# Side-chain swaps in a minibinder against a Saganbacteria plasmid stabilization protein

Target, the plasmid stabilization protein from Saganbacteria: MIYFFKPSFKRLFKKLQALKRDQVLEAIEALKIVLESKKSIEGLGLKLLSNNIWEIRSSLKDRIIFTFDDEIITFVLVGNHDEVKRYLKNL

Starting binder: SEEEREERRRQILQQIRNIRRMAAYLQRAYGEEIARTESRAERREIRRVLQALMQNLLDQIQELRRQLQ

Predicted complex (target, then binder):
Amino acid sequence: MIYFFKPSFKRLFKKLQALKRDQVLEAIEALKIVLESKKSIEGLGLKLLSNNIWEIRSSLKDRIIFTFDDEIITFVLVGNHDEVKRYLKNL
Amino acid sequence: SEEEREERRRQILQQIRNIRRMAAYLQRAYGEEIARTESRAERREIRRVLQALMQNLLDQIQELRRQLQ
């Protein structure tokens, strides 16, 4: 599995508070573990939103948005429900 | 309108296909991990994890199918 991070994700990630950044990193690692090392991680919240756009939860309110195609994961966005919805509408 | 219903139907079918692609990836990756795992207890745990992931994806497919009517 190959992982990419779009500039949009990096900018949003840098704006997060330190606790939220740690939660995002933990959720990304949990996704990698599920996709590659085959261990169960509770609360991942893997869900298809539309087309090839997937989400996982980094906390109760925060979500990480990525695409999945041909064994490539591209992280696109991070934020709460309303922020993610707004960003996706503007793409 | 009729056009809006057809577009929504196409979107739902595409979503189901994309869930199936994720499911197929996970089945292959977990199958390969099971094949190289010597411990019987570890193989059982890997299968349990796979089944939980498949059930989550199946539930999403079933919900999308309900929307097709």
């Amino acid at each position: 599995m190959i992982y990419f991070f779009k500039p949009s994700f990096k900018r949003l990630f840098k704006k997060l508070q330190a606790l939220k950044r740690d939660q995002v990193l933990e959720a990304i690692e949990a996704l990698k573990i599920v996709l590659e090392s085959k261990k169960s991680i509770e609360g991942l919240g893997l869900k298809l939103l539309s087309n090839n756009i997937w989400e996982i939860r980094s906390s109760l309110k925060d979500r990480i948005i990525f695409t999945f195609d041909d064994e490539i994961i591209t992280f696109v966005l991070v934020g709460n429900h309303d922020e993610v919805k707004r960003y996706l509408k503007n793409l | 309108s009729e056009e809006e219903r057809e577009e929504r139907r196409r979107q739902i079918l595409q979503q189901i296909r994309n869930i199936r692609r994720m499911a197929a990836y996970l089945q292959r990756a977990y199958g390969e991990e099971i094949a190289r795992t010597e411990s019987r207890a570890e193989r059982r745990e890997i299968r349990r994890v796979l089944q939980a992931l498949m059930q989550n994806l199946l539930d999403q497919i079933q919900e999308l199918r309900r929307q097709l009517q």

Every structure and every effect on binding described here is a computed prediction, not a measurement.

## 1. L53V

Binder Leu53, in helix 2, rests against target Val34. Suppose L53V were present. Would the predicted binding be poorer?

Result: Yes, poorer, so the starting design remains the parent sequence. Val53 still meets Val34, but the shorter side chain probably fits less snugly.

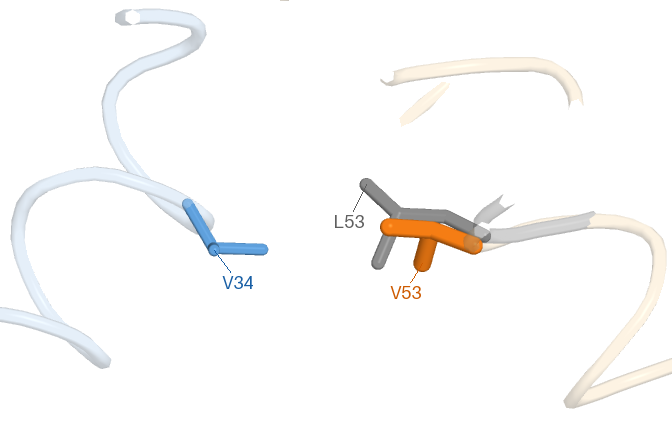
L53V beside target Val34, with the old side chain gray, the new one orange and the target blue. These views use one predicted model apiece and draw its polar contacts as dashes; some don't hold up in repeat predictions, and the text doesn't count them.

## 2. N56F

Binder Asn56, in helix 2, hydrogen-bonds to the backbone of target Leu46. Should N56F be considered a gain-of-binding variant?

Result: No, predicted binding drops sharply, and no reliable complex emerges. Phenylalanine cannot supply that hydrogen bond, and its ring may crowd the target strand.

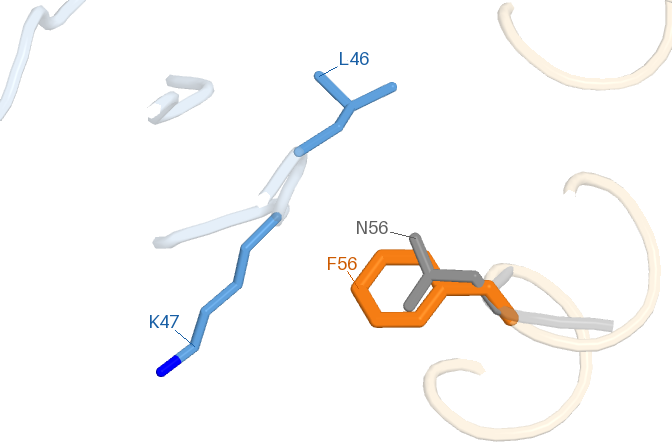
N56F with target Leu46 and Lys47.

## 3. Q14F/I19R/L57F

In binder helix 1, Gln14 grazes target Asn51 and Ile19 sits against target Leu48 and Trp54. Leu57, in helix 2, also meets Trp54. Does Q14F/I19R/L57F improve binding?

Result: No, the variant is predicted to bind far worse and cannot be placed with confidence. Burying a charge at position 19 is a plausible cause, though the swaps are not tested separately.

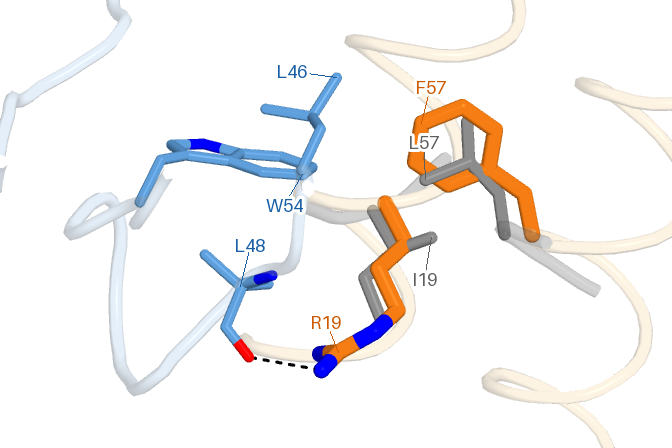
I19R and L57F with target Leu46, Leu48 and Trp54.

## 4. E33F

Binder Glu33, in helix 1, only brushes target Lys38. Would you expect E33F to help the binder engage?

Result: No, it is predicted to hinder engagement. Phe33 lies against target Ser37 and Lys38, and binder Tyr30 gains a backbone hydrogen bond to Ser37. Despite these additions, the polar loop may be a poor home for an aromatic ring.

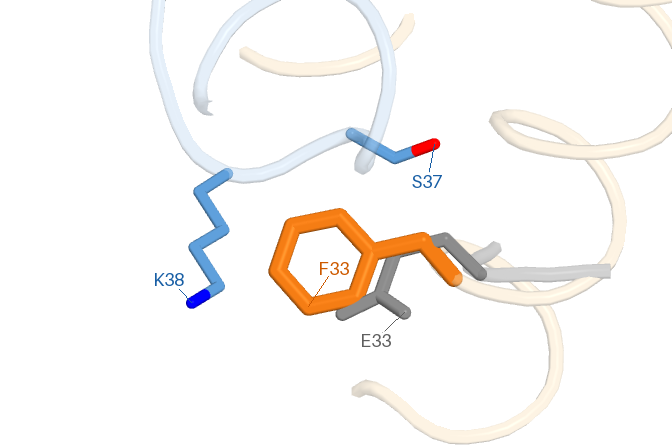
E33F with target Ser37 and Lys38.

## 5. I19T

Binder Ile19 nestles against target Leu48 and Trp54. What happens to affinity when I19T is introduced?

Result: Predicted affinity falls steeply, leaving no dependable binding mode. Threonine is smaller and more polar, so it probably covers this hydrophobic patch poorly.

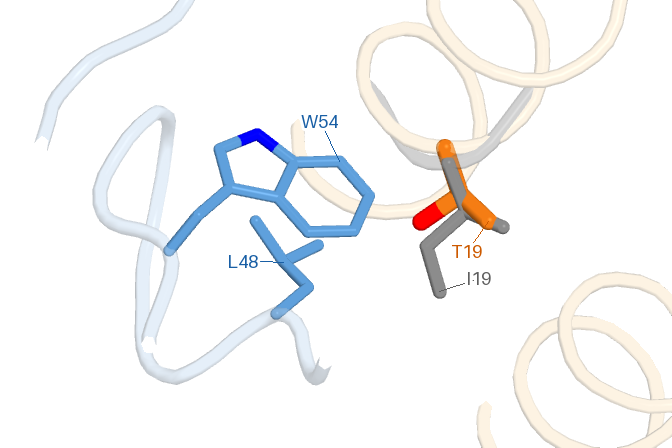
I19T with target Leu48 and Trp54.

## 6. M22W

Binder Met22, in helix 1, lies against target Trp54 and Phe68. Suppose M22W were present. Would this become a poorer binder?

Result: Yes, a far poorer one in the prediction, with its position on the target uncertain. A rigid indole may be too bulky for a site that accommodates flexible methionine.

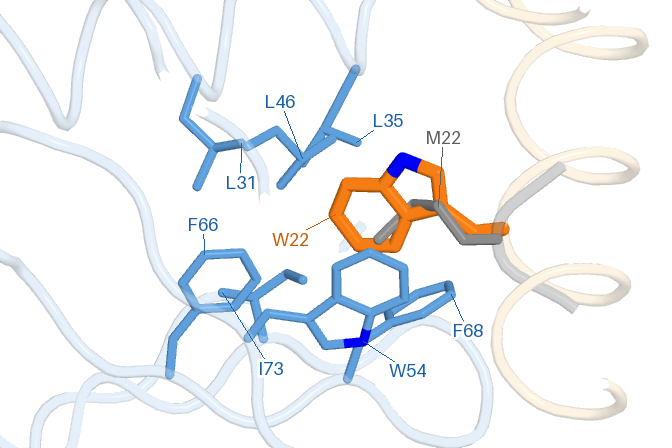
M22W amid target Leu31, Leu35, Leu46, Trp54, Phe66, Phe68 and Ile73.

## 7. N18S/I19L/A29V

In binder helix 1, Asn18 hydrogen-bonds to target Asn51's backbone and touches Asn52. Binder Ile19 meets target Leu48 and Trp54, while binder Ala29 grazes target Leu35. Is N18S/I19L/A29V a gain-of-binding variant?

Result: Yes, the predicted gain is large, and this becomes the parent sequence. Ser18 touches Leu48 and hydrogen-bonds to Asn51 and the Asn52 backbone. Leu19 keeps both partners, Val29 skims target Leu35 and Ser37, and binder Gln14 settles against Asn51. Serine's bonds may help, but no swap can be credited alone.

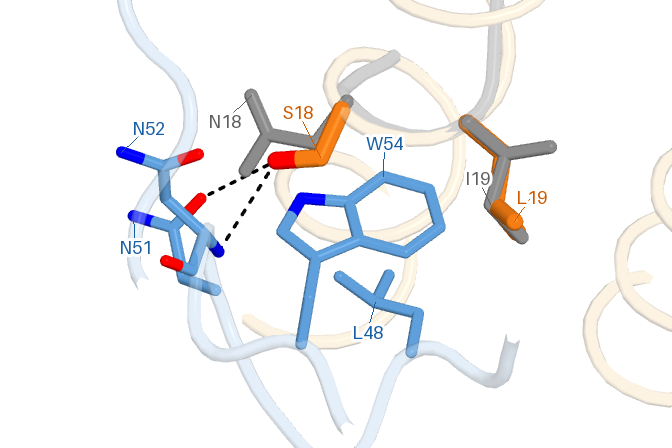
N18S and I19L with target Leu48, Asn51, Asn52 and Trp54.

## 8. Y25K

Binder Tyr25, in helix 1, contacts target Met1, Leu35, Phe68 and Glu71, and hydrogen-bonds to Leu35's backbone. Does Y25K make the binder bind better?

Result: No, modelled binding is much worse, with no trustworthy arrangement of the pair. Lysine probably cannot replace the ring's broad contact with this largely nonpolar surface.

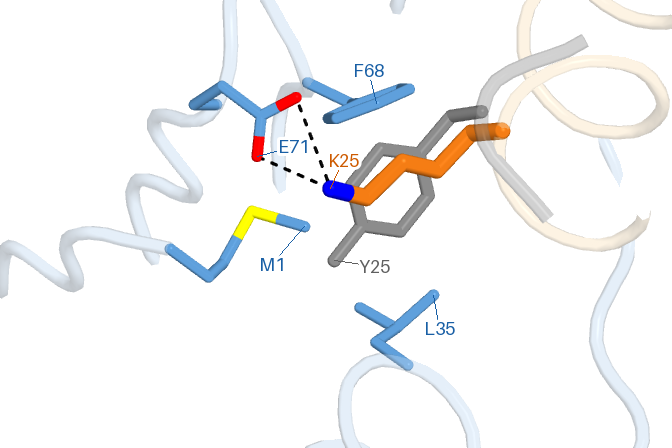
Y25K with target Met1, Leu35, Phe68 and Glu71.

## 9. Q15K/Y25H/V49A

In binder helix 1, Gln15 touches target Leu48 and Ser50, and Tyr25 spans target Met1, Leu35, Phe68 and Glu71. Val49, in helix 2, meets target Ser40. Would you expect Q15K/Y25H/V49A to help?

Result: No, predicted engagement seems unaffected, and the parent sequence stays. Lys15 keeps both partners, His25 retains Met1, Phe68 and the Leu35 backbone bond, and Ala49 meets target Lys39 and Ser40. Binder Tyr30 gains a bond to Lys39's backbone, while binder Glu33 leaves target Ser37. Gains and losses may cancel.

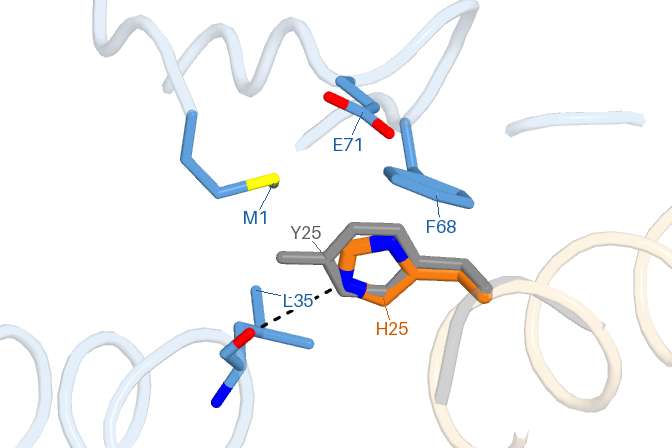
Y25H with target Met1, Leu35, Phe68 and Glu71.

## 10. M22K

Binder Met22 now touches target Leu35 as well as Trp54 and Phe68. What happens to affinity with M22K?

Result: Computed affinity plunges, and no convincing complex forms. Lysine is flexible like methionine, but its charge is probably costly to bury among hydrophobic residues.

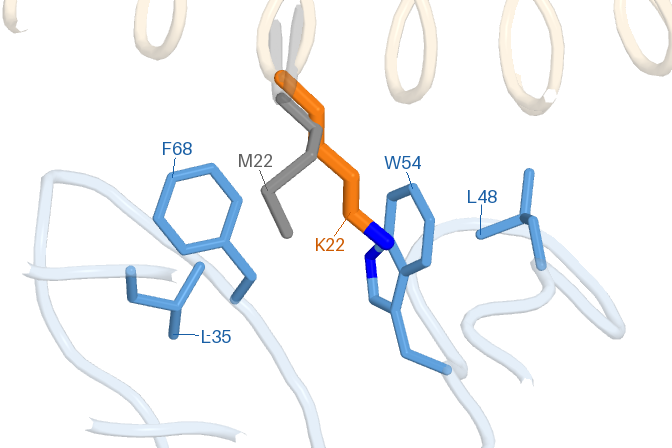
M22K laid onto the earlier design's pose, with target Leu35, Leu48, Trp54 and Phe68.

## 11. S18T

Binder Ser18 touches target Leu48 and hydrogen-bonds to Asn51 and the Asn52 backbone. Suppose S18T were present. Would binding be poorer?

Result: Yes, it is predicted to be much poorer. Thr18 contacts target Leu48 and Trp54 but makes neither hydrogen bond, although binder Val29 gains contact with target Ser37. The added methyl may turn the hydroxyl away from the asparagines.

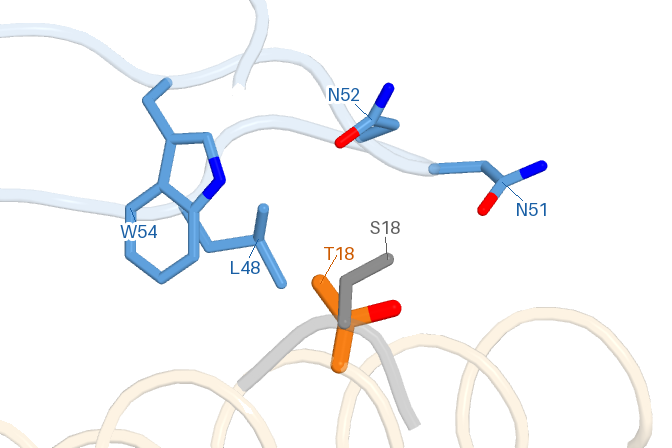
S18T with target Leu48, Asn51, Asn52 and Trp54.

## 12. M22H/L26F/V29E

Binder Met22 contacts target Leu35, Trp54 and Phe68. Farther along helix 1, Leu26 rests on Leu35, and Val29 skims target Leu35 and Ser37. Should M22H/L26F/V29E count as a gain-of-binding variant?

Result: No, the predicted loss is large. His22 keeps Trp54 and Phe68 and bonds to Phe68's backbone, while Phe26 meets Leu35 and Phe68. Glu29 pairs with target Lys38 but approaches target Glu71, and binder Ser18 loses its hydrogen bonds. Those lost bonds, charge repulsion or polarity at position 22 could each contribute.

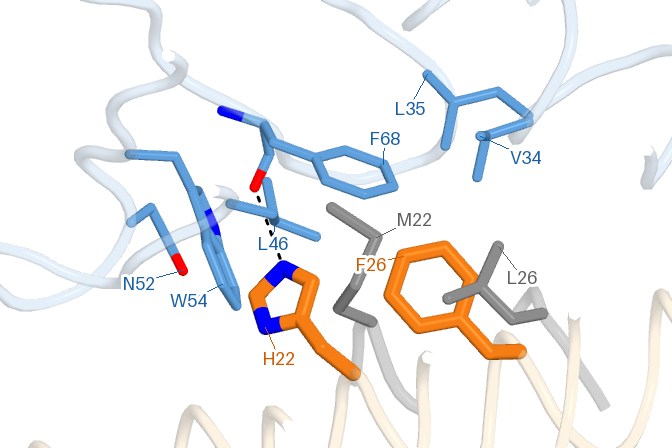
M22H and L26F with target Val34, Leu35, Leu46, Asn52, Trp54 and Phe68.

## 13. I46L

Binder Ile46, in helix 2, makes no lasting contact with the target. Does I46L improve binding?

Result: Yes, predicted binding goes up, and the swap joins the parent sequence. Binder Leu46 and Glu45 both now contact target Lys39. Leucine's different branching may let it reach the lysine's hydrocarbon stem.

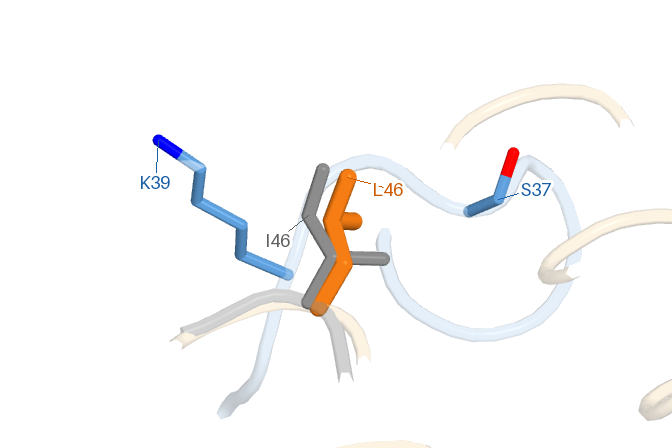
I46L with target Ser37 and Lys39.

## 14. R28N

Binder Arg28, in helix 1, forms a salt bridge with target Glu71. Would you expect R28N to help the binder engage?

Result: Yes, it is predicted to help, and it is carried forward. Asn28 gives up the salt bridge and finds no steady partner, so the contacts do not explain the gain.

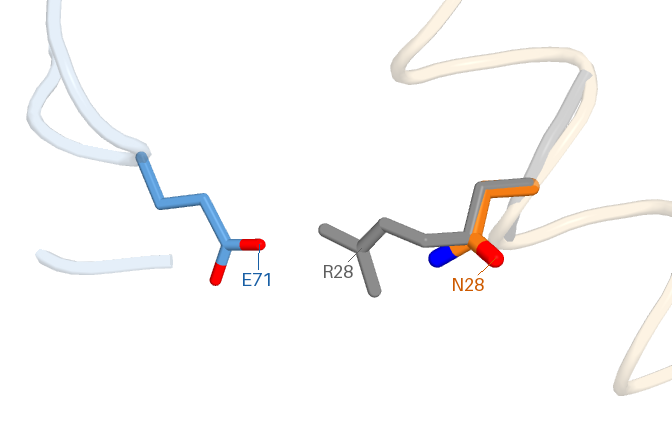
R28N with target Glu71.

## 15. L19E/E33R/L53V

Binder Leu19 contacts target Leu48 and Trp54, while binder Glu33 and Leu53 meet target Ser37 and Val34, respectively. What happens to affinity when L19E/E33R/L53V is introduced?

Result: Predicted affinity falls sharply, and the binder's placement becomes unreliable. A carboxylate on the hydrophobic patch is a likely liability, though L53V was also unfavorable alone and E33R may contribute.

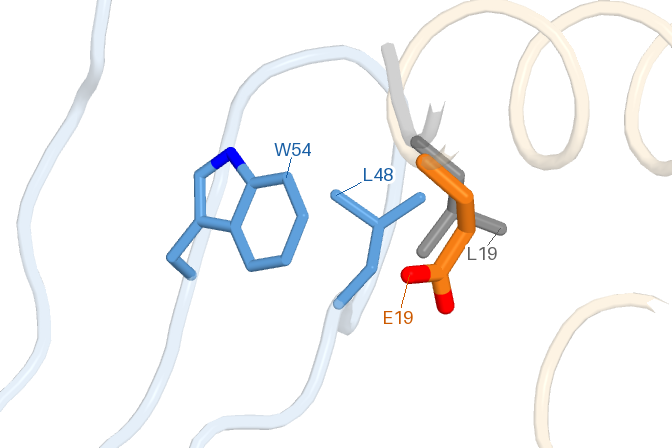
L19E with target Leu48 and Trp54.

## 16. Y25H

Binder Tyr25 still contacts target Met1, Leu35, Phe68 and Glu71. Suppose Y25H alone were added to the parent sequence. Would it become a poorer binder?

Result: Yes, far poorer by prediction. His25 keeps Met1, Phe68 and the Leu35 backbone bond but loses packing against Leu35 and Glu71. Binder Glu45 leaves target Lys39, while binder Val29 gains a backbone bond to target Ser37. The smaller ring may underfill the site, a cost that accompanying swaps perhaps masked in variant 9.

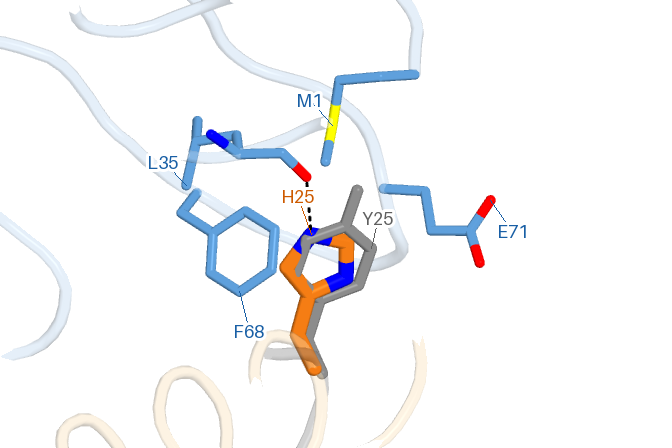
Y25H beside target Met1, Leu35, Phe68 and Glu71.

## 17. Y25H/L26F/T37S

Binder Tyr25 has those same partners, binder Leu26 rests on target Leu35, and Thr37, in the binder's loop, has no stable target contact. Should Y25H/L26F/T37S be considered a gain-of-binding variant?

Result: Yes, it gains predicted binding and becomes the parent sequence. His25 makes the same contacts as in variant 16, while Phe26 spreads across target Val34, Leu35 and Leu46. Together, L26F and T37S more than offset the cost of Y25H. Phe26 plausibly makes up for the lost packing, but its effect is not separated from Ser37's in the binder loop.

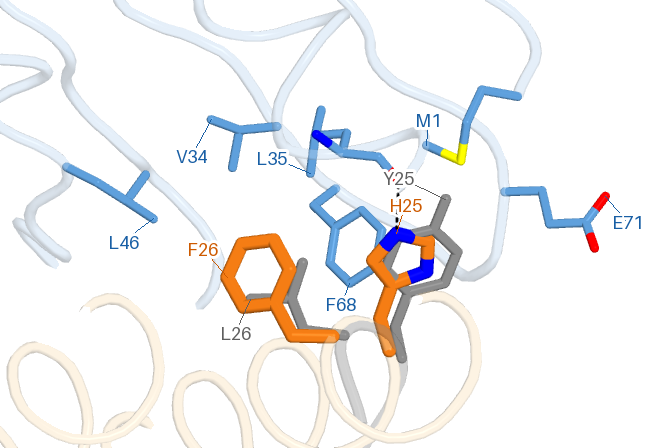
Y25H and L26F with target Met1, Val34, Leu35, Leu46, Phe68 and Glu71.

## 18. V49Y

Binder Val49 now leans on target Lys39. Does V49Y make binding better?

Result: No, predicted binding is worse. Tyr49 reaches target Lys39 and Ser40, but Lys39 loses its salt bridge with binder Glu42 and its contact with binder Glu45. Binder Val29's backbone bond to target Ser37 also disappears. Despite some new contacts elsewhere, the large ring may disturb the fit around this loop.

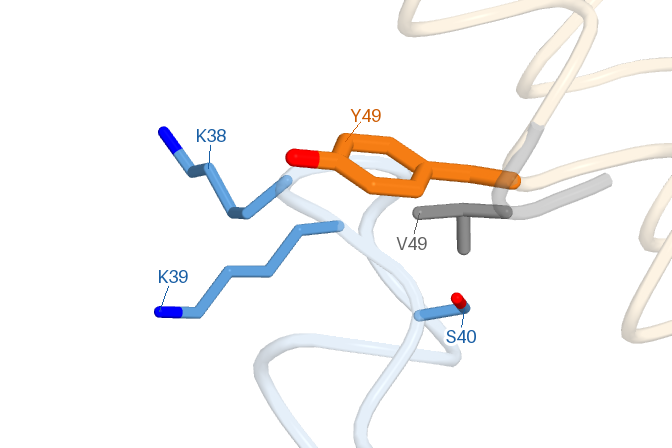
V49Y with target Lys38, Lys39 and Ser40.

## 19. M22L/Y30H/A52Q

Binder Met22 contacts target Trp54 and Phe68. Tyr30, in binder helix 1, touches target Val34 and Ser37 and hydrogen-bonds to Val34's backbone. Ala52, in helix 2, has no regular target partner. What happens to affinity with M22L/Y30H/A52Q?

Result: Modelled affinity falls greatly, with no well-defined complex, and the parent sequence stays. Branched leucine may fit the aromatic site poorly, or histidine may fall short of Val34's backbone; the causes cannot be separated.

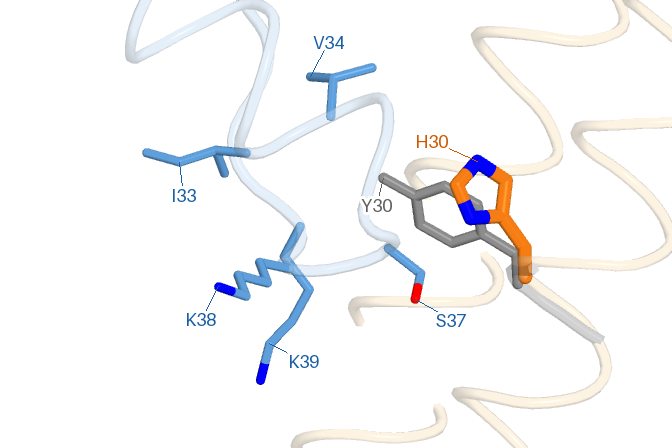
Y30H laid onto the earlier design's pose, with target Ile33, Val34, Ser37, Lys38 and Lys39.

## What this target wants from a binder

The best design is variant 17, which carries N18S/I19L/Y25H/L26F/R28N/A29V/T37S/I46L. Its interface is modelled with confidence, and it is predicted to bind far better than the starting binder.

Final sequence: SEEEREERRRQILQQIRSLRRMAAHFQNVYGEEIARSESRAERRELRRVLQALMQNLLDQIQELRRQLQ

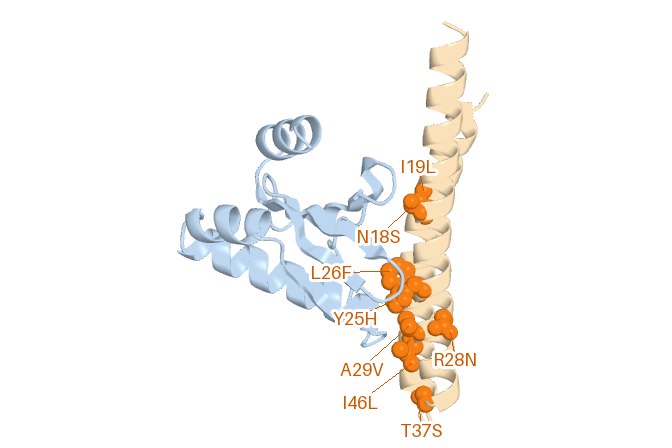
The final complex, with the target pale blue, the binder pale orange and side chains that differ from the start as orange spheres.

The predictions favor a hydrophobic center, with binder Leu19, Met22 and Leu57 covering the patch formed by target Leu48, Trp54 and Phe68. Nearby, binder Phe26 covers target Val34, Leu35 and Leu46, and leucine serves better than valine at binder position 53. Position 25 appears to need a ring: tyrosine, or histidine when supported by other swaps such as L26F/T37S.

Around this center, the favored design uses well-placed polar groups. Binder Ser18 hydrogen-bonds to the target's Asn51–Asn52 loop, while binder Tyr30, Asn56 and Gln60 bond to the target's backbone. Binder Glu42, Glu45, Leu46 and a compact Val49 gather around target Lys39. Asparagine is preferred to arginine at binder position 28, even at the cost of a salt bridge.

In the binder, the predictions argue against polar or charged residues at 19, lysine at 22 or 25, threonine at 18, and bulky aromatic rings at 22, 33, 49 or 56.